# Nanobody binding to UPF0235 protein HOE62_19090

The target is UPF0235 protein HOE62_19090 from an Alphaproteobacteria bacterium.

Target sequence: MPTPTDTPFDLGPKGLSLQIKLTPNSRANRIDGIEVSEDGPVLKIRVTAVPEKGKANKALIKLLTKETGVAGSRFEVVSGTTSRKKRLNIADDDNALLSQLVEWSKTLSAKN

Starting nanobody, numbered sequentially rather than by an antibody scheme: EVQLVESGGGLVQAGGSLRLSCVASGISIEFYAMAWYRQPPGNERDWVATIMRRPTVYADSVKGRFTVSRDNAKNTLYLQMNSLEPEDTATYYCWDGNTAIWGQGTLVTVSS

Modelled complex:
């Protein structure tokens, strides 16, 4: 069942919540776009890192930092640490990130 | 220490133009998301625009009128504001996506 929002970002306890579908052990580090799943929109991401000892999670955060320009220390995997479906917290004490990340995510959809 | 210093604000008639500057020190602006926000008198801070490594994204209310750019040699972020309206009256703030710090702001007043 899709959510009423078209974005993988939502408000969370101390910032934003971000829904991810991660494909590790891939041939590229890339954000593939937004997929609508049963649990709502997710950001599809692939990384070359293997899914062991947190390596894929570290590569995920590094890629998100590179693509968004938001510091890696703001991202924390809060569920799905060993799962391909993950939820991240993005620290945002000033509530500064939602609008800009939502607009950024629309640029991924426009690639279709 | 990271510092952001905004300048270029002032009084301008409706339909006019202004260019705001944000000089950064302690970081290189080339590699991080840099954003402009504004706080109208008596209101909350609103997102205006963000320049990321690849996309530049704008709030709907300023699309086509405002342009963000950066000069990496001067470590300076710019906001070119054209076709100004009284509703654009606000204190404009620069924001750094790496450290999430704010500048002190520069006041823009658009008279009818």
């Amino acid at each position: 069942m899709p959510t009423p929002t078209d974005t993988p970002f939502d408000l969370g306890p101390k910032g934003l919540s971000l829904q991810i579908k991660l494909t590790p052990n891939s041939r590229a580090n890339r954000i593939d776009g937004i997929e609508v799943s049963e649990d709502g929109p997710v950001l599809k991401i692939r990384v070359t890192a293997v899914p062991e000892k947190g390596k894929a999670n570290k590569a995920l955060i590094k890629l998100l930092t590179k693509e968004t320009g938001v510091a890696g220390s703001r991202f924390e995997v809060v569920s799905g640490t060993t799962s391909r479906k993950k939820r991240l917290n993005i620290a945002d004490d000033d509530n500064a990130l939602l609008s800009q990340l939502v607009e950024w995510s629309k640029t991924l959809s426009a690639k279709n | 220490e990271v510092q952001l210093v905004e300048s270029g604000g002032g009084l301008v008639q409706a339909g006019g133009s202004l260019r705001l500057s944000c000089v950064a020190s302690g970081i290189s602006i080339e590699f991080y998301a840099m954003a402009w926000y504004r706080q109208p008198p008596g209101n909350e801070r609103d997102w205006v625009a963000t320049i990321m490594r690849r996309p530049t994204v704008y709030a709907d209310s300023v699309k086509g009128r405002f342009t963000v750019s950066r000069d990496n040699a001067k470590n300076t972020l710019y906001l070119q504001m054209n076709s100004l309206e009284p509703e654009d009256t606000a204190t404009y703030y620069c924001w750094d996506g790496n450290t999430a710090i704010w500048g002190q702001g520069t006041l823009v007043t658009v008279s009818s």

Every structure and every change in binding described here is a computed prediction, not a measurement.

## CDR2 and CDR3 at the edge of the site

Round 1 makes P55V and A100R in the starting nanobody, the first parent. In CDR2, P55 only grazes target W104 and T107, while A100 in CDR3 grazes target R74 and D94. Carrying both substitutions, the binder is predicted to bind better than the parent, and it becomes the new parent.

V55 touches the target as lightly as the proline does, but R100 forms a salt bridge with target D93. A positive side chain plausibly suits this acidic loop, though the round cannot separate the two substitutions.

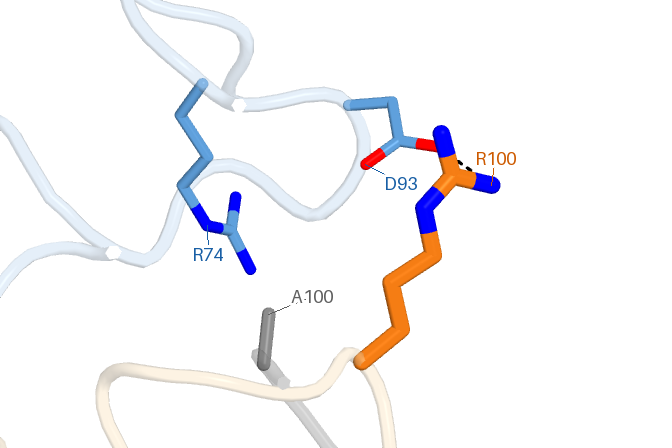
A100R with target R74 and D93, showing the old side chain in gray, the new one in orange and target residues in blue. Throughout, dashed lines are the polar contacts of just the one model drawn; the text follows the consensus of the predictions, so the two can differ.

Round 2 pairs T56P, at a CDR2 position with no lasting target contact, with R100A, which removes the bridge to target D93. Predicted binding by this variant resembles that of the parent, which stays in place.

P56 makes no lasting contact either, and A100 again brushes target R74 and D94. Elsewhere, binder R53 gains a hydrogen bond to the backbone of target K66 and rests against target G69. These gains may offset the lost bridge, or the bridge may be worth little.

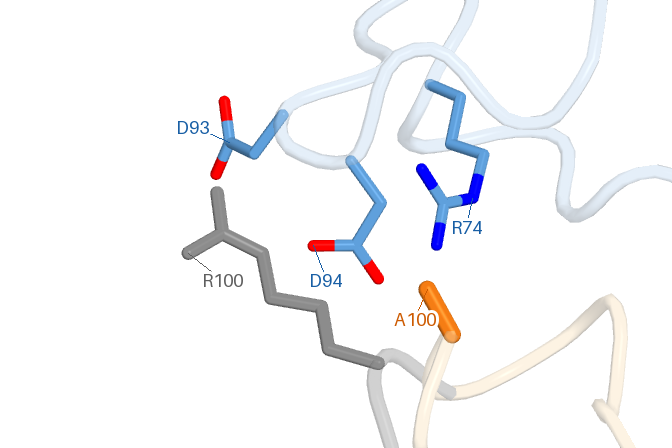
R100A with target R74, D93 and D94.

## Around target K66 to G69 and Q100

Round 3 tries A33Y and T50K. A33 in CDR1 lies against target G69, their backbones joined by a hydrogen bond. T50 in CDR2 lies against target Q100 and hydrogen-bonds to it. It seems from the prediction that this variant binds far less strongly than the parent, and it is dropped.

The variant has no reliable placement on the target, so its contacts are unknown. Both substitutions put a large side chain where a small one sits close to the target, and either could crowd the interface.

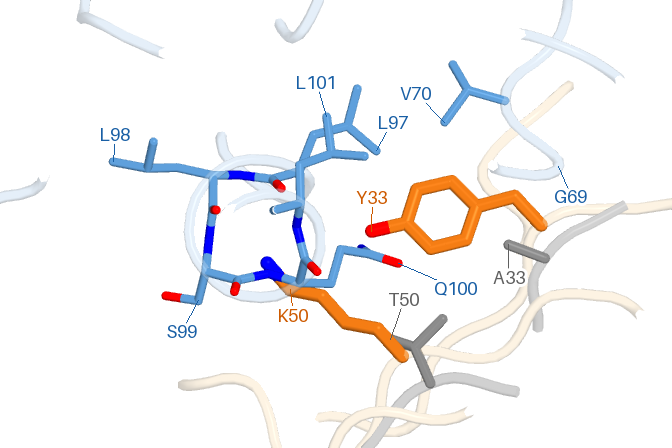
A33Y and T50K laid onto the parent's pose, with target residues including G69, V70 and Q100.

Round 4 makes R53D and T99N. R53 in CDR2 forms a salt bridge with target E67 but also presses against the like-charged target K66. T99 in CDR3 hydrogen-bonds through its backbone to target R74. The expected effect on affinity is strongly detrimental, so the parent stays.

The modelled complex is too uncertain to read. Reversing the charge could turn attraction to target E67 into repulsion, but T99N may share the responsibility.

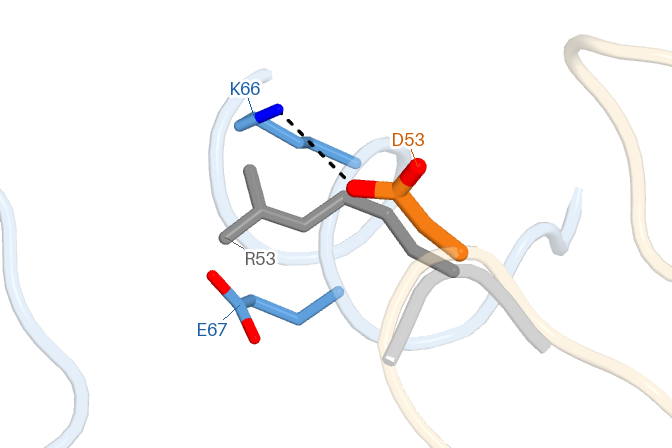
R53D with target K66 and E67.

Round 5 combines T50S with N98I. T50 has its hydrogen bond and close fit with target Q100, whereas N98 in CDR3 only skims target A71. With these substitutions, the binder is severely impaired in predicted binding relative to the parent, and neither is kept.

No dependable binding arrangement emerges. Serine keeps the hydroxyl but lacks the methyl group that may help threonine fit against target Q100. Alternatively, the branched, nonpolar isoleucine may disturb CDR3.

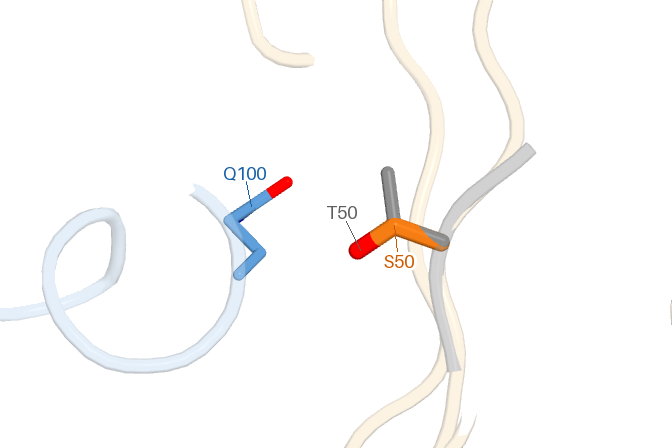
T50S laid onto the parent's pose, with target Q100.

Round 6 makes R53G and G97S. R53 has its mixed pairing with target K66 and E67, and G97 in CDR3 shares a backbone-to-backbone hydrogen bond with target A71. Computed binding by this variant surpasses that of the parent, and both substitutions are carried forward.

G53 lightly touches target K66 through G69, and the backbone of S97 bonds to target R74 instead of A71. Binder M52 gains contact with target L101, while binder Y37 and W102 stop packing against target A96 and binder W95 leaves target Q100. Removing a bulky positive group beside target K66 may let CDR2 settle better, although the serine could also contribute.

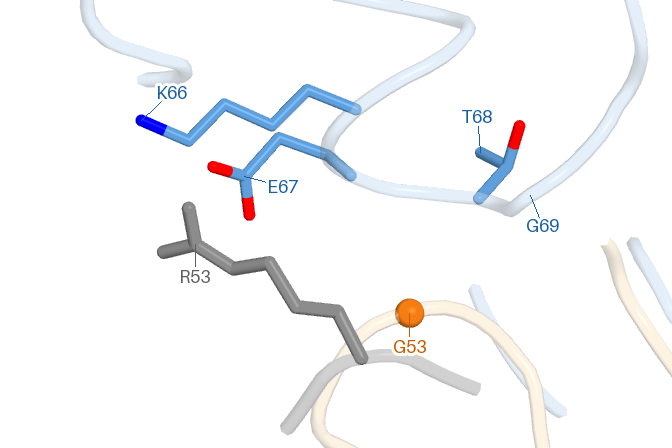
R53G with target K66, E67, T68 and G69.

## CDR3 and CDR1 against the target loops

Round 7 makes W95F alone, at the base of CDR3, where the tryptophan rests on target A96 and L97. In the prediction, the variant seems to bind more strongly than the parent, and takes its place.

F95 lies against target D94. Binder Y32 now meets target T65, binder W47 meets target A96, and binder R54 forms a salt bridge with target E67. Hydrogen bonds from binder Y37 to the target A96 backbone and from binder S97 to target R74 are lost. The smaller aromatic ring probably lets the whole binding face reseat, with gains that outweigh those bonds.

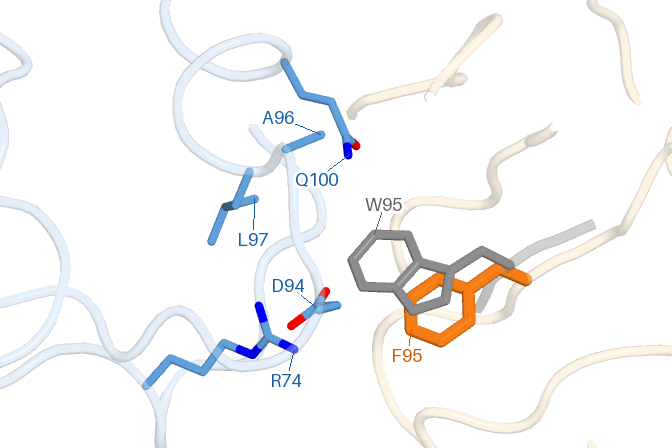
W95F with target R74, D94, A96, L97 and Q100.

Round 8 tries A33G and S97G. A33 holds its backbone bond and close contact with target G69, while S97 now only brushes target G69, R74 and D94. The predicted effect on affinity is highly detrimental, and the parent is retained.

The variant cannot be positioned with confidence. Earlier parents tolerate glycine at binder position 97, which casts suspicion on A33G without isolating it. Losing the methyl group could reduce packing and loosen the backbone that pairs with target G69.

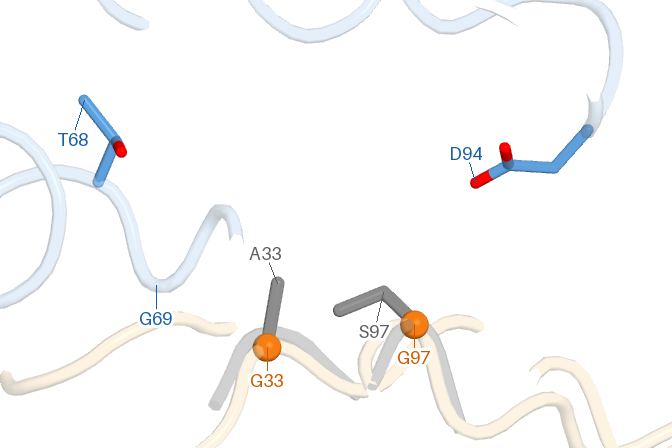
A33G and S97G laid onto the parent's pose, with target T68, G69 and D94.

## CDR2 and CDR1 along the target helices

Round 9 makes V57A in CDR2, where the valine sits against E103 and W104 on a target helix. Carrying V57A, the binder is predicted to be greatly impaired in binding relative to the parent, and the substitution is discarded.

There is no trustworthy structure to inspect, but the loss belongs to this substitution alone. Valine's branched side chain likely covers nonpolar surface on target W104 and the stem of target E103 that alanine cannot reach.

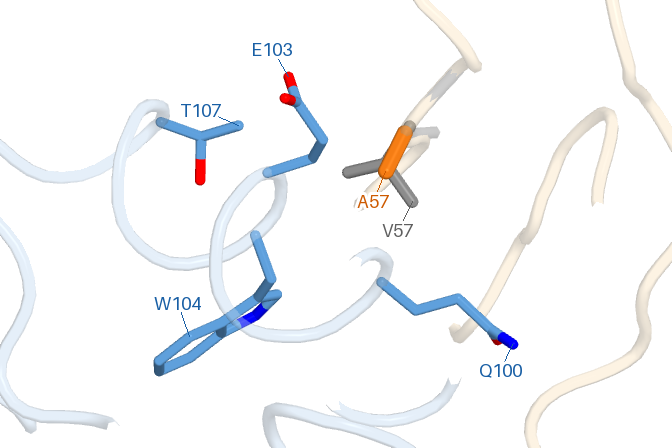
V57A laid onto the parent's pose, with target Q100, E103, W104 and T107.

Round 10 combines A33P with G53R. A33 pairs with the backbone of target G69, and G53 skims target K66 through G69. Modelled binding by this variant trails far behind that of the parent, which stays.

Where the variant would sit is unresolved. Proline lacks a backbone amide hydrogen and restricts the chain's shape, so it could break the pairing with target G69. The arginine also returns bulk and positive charge beside target K66.

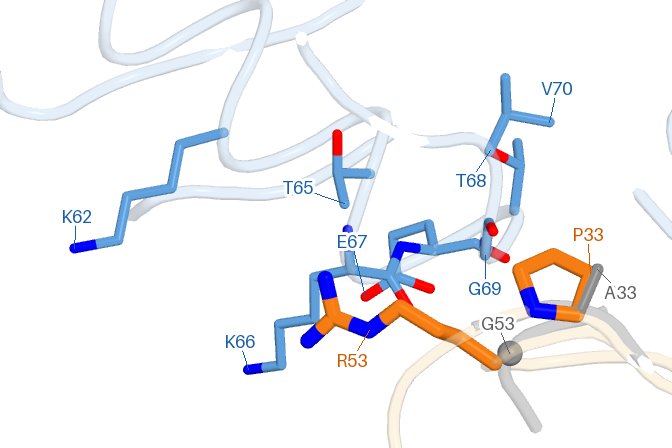
A33P and G53R laid onto the parent's pose, with target residues including K66, E67 and G69.

Round 11 makes T50V and R54V in CDR2. T50 hydrogen-bonds to target Q100, and R54 bridges to target E67 while lying near the like-charged target K66. This variant appears, by computation, to bind far less strongly than the parent and is set aside.

Its contacts cannot be assigned reliably. Valine mimics threonine's shape without the hydroxyl and has none of arginine's charge, so the loss of either polar interaction could explain the result.

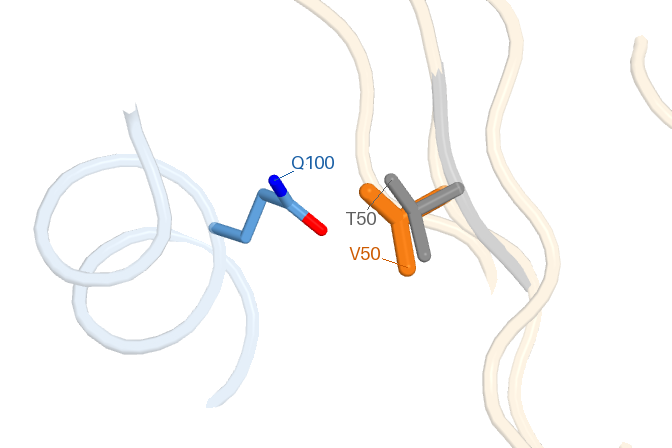
T50V laid onto the parent's pose, with target Q100.

## The base of CDR3 and target D94

Round 12 makes F95M, replacing the ring that lies against target D94. The expected effect on affinity is detrimental, and phenylalanine stays.

M95 finds no lasting target contact. Binder R100 gains a salt bridge with target D92 but no longer packs against target D93. Binder Y32 and W47 lose their contacts with target T65 and A96, respectively. Flexible methionine may give less support than a flat, rigid ring.

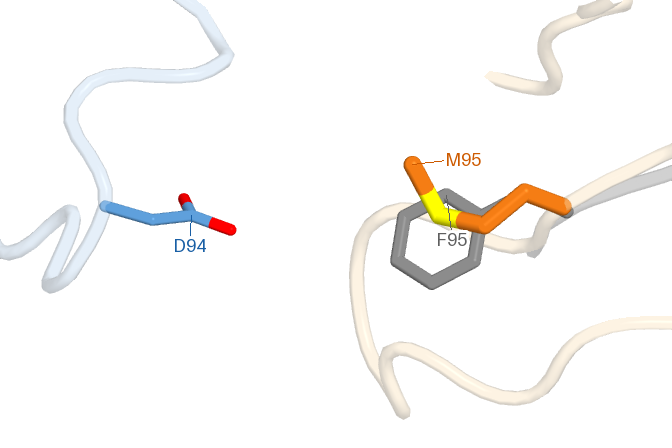
F95M with target D94.

Round 13 tries F95I at the same contact with target D94. Carrying isoleucine, the binder is impaired in predicted binding relative to the parent, which is kept.

I95 also lacks a stable contact. Binder N98 gains hydrogen bonds to the backbones of target G69 and A71 and meets target V70, but binder Y32 leaves target T65 and binder W47 leaves target A96 and S99. Taken together, the variants suggest that position 95 favors a compact aromatic ring over both a larger ring and an aliphatic chain.

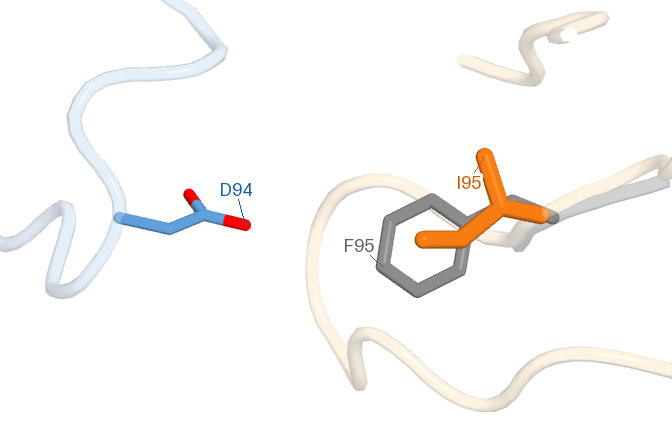
F95I with target D94.

## CDR2 opposite target K66 and E67

Round 14 makes G53R alone, where the glycine lightly touches target K66 through G69. Predicted binding by the variant falls far short of the parent's, so glycine stays.

R53 presses against target K66 without recovering its earlier bridge to target E67, which binder R54 now packs against. Binder Y37 loses a hydrogen bond to target Q100, and binder W47 and M52 lose contact with target A96 and L101, respectively. A long positive side chain here seems to shift the binder away from the helix around target Q100. This substitution could by itself account for round 10.

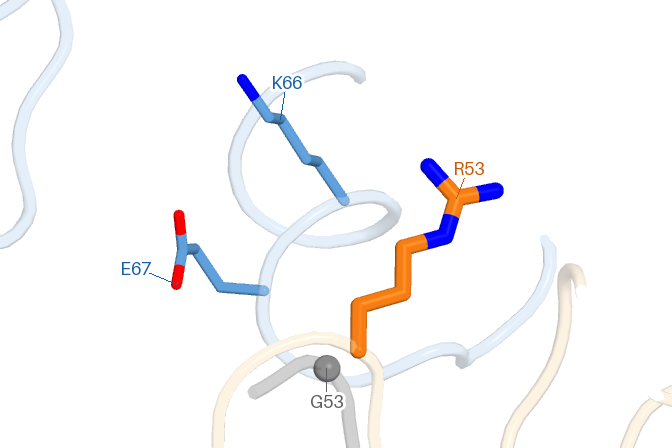
G53R with target K66 and E67.

Round 15 pairs M52S with R54D. M52 nestles among target T68, Q100, L101 and W104, and R54 bridges to target E67. It seems from the model that this variant binds far less strongly than the parent, and it is not kept.

No convincing complex is predicted. Serine is probably too small and polar to fill methionine's space between the target helices, and aspartate could repel target E67. Their shares of the loss are unknown.

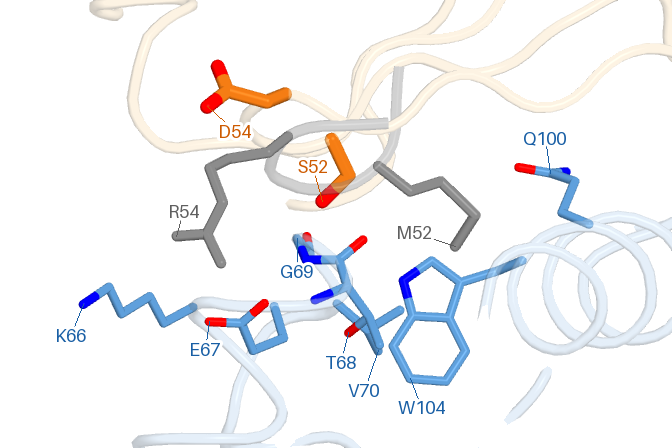
M52S and R54D laid onto the parent's pose, with target residues including E67, T68, Q100 and W104.

Round 16 makes R54Y and N98I. R54 pairs with target E67 close to target K66, and N98 just reaches target A71. The computed effect on affinity is strongly detrimental, leaving the parent unchanged.

The variant's position on the target is uncertain. Tyrosine cannot form the salt bridge, which fits the other losses involving binder R54. However, N98I also appears in round 5, so it remains an equally plausible cause.

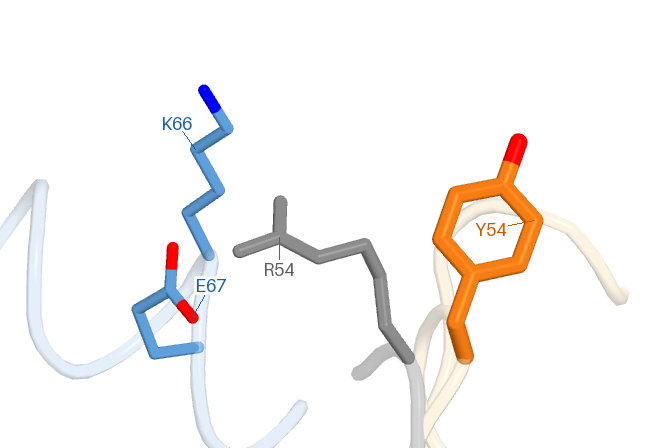
R54Y laid onto the parent's pose, with target K66 and E67.

## The whole interface

The best design is the one from round 7, carrying R53G, P55V, W95F, G97S and A100R. It is predicted to bind far better than the starting nanobody, and its interface is modelled with confidence.

Final sequence: EVQLVESGGGLVQAGGSLRLSCVASGISIEFYAMAWYRQPPGNERDWVATIMGRVTVYADSVKGRFTVSRDNAKNTLYLQMNSLEPEDTATYYCFDSNTRIWGQGTLVTVSS

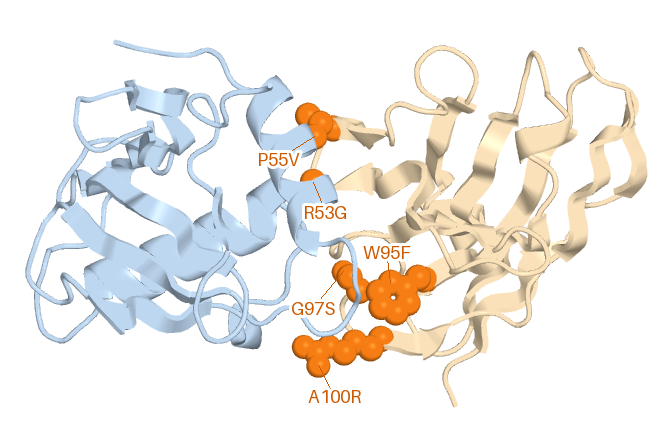
The final complex, with the target in pale blue, the binder in pale orange and side chains that differ from the start as orange spheres.

The predictions favor a binder that covers the target helix from S99 to T107 with hydrophobic side chains, here W47, M52, V55 and V57. Binder Y37 and T50 add hydrogen bonds to target Q100, and a small alanine at binder position 33 pairs with the backbone of target G69. Positive binder residues R54, K63 and R100 meet target E67, E103 and D93, respectively, though no round isolates these bridges and the value of R100 is doubtful.

The clearest predicted preferences come from single substitutions in the binder: glycine over arginine at 53, valine over alanine at 57, and phenylalanine over tryptophan, methionine or isoleucine at 95. Paired substitutions argue, less directly, against replacing binder A33, T50, M52 or R54, or placing isoleucine at 98. Above all, the predictions favor keeping the hydrophobic cover and the compact ring, and avoiding a bulky positive side chain at position 53, against target K66.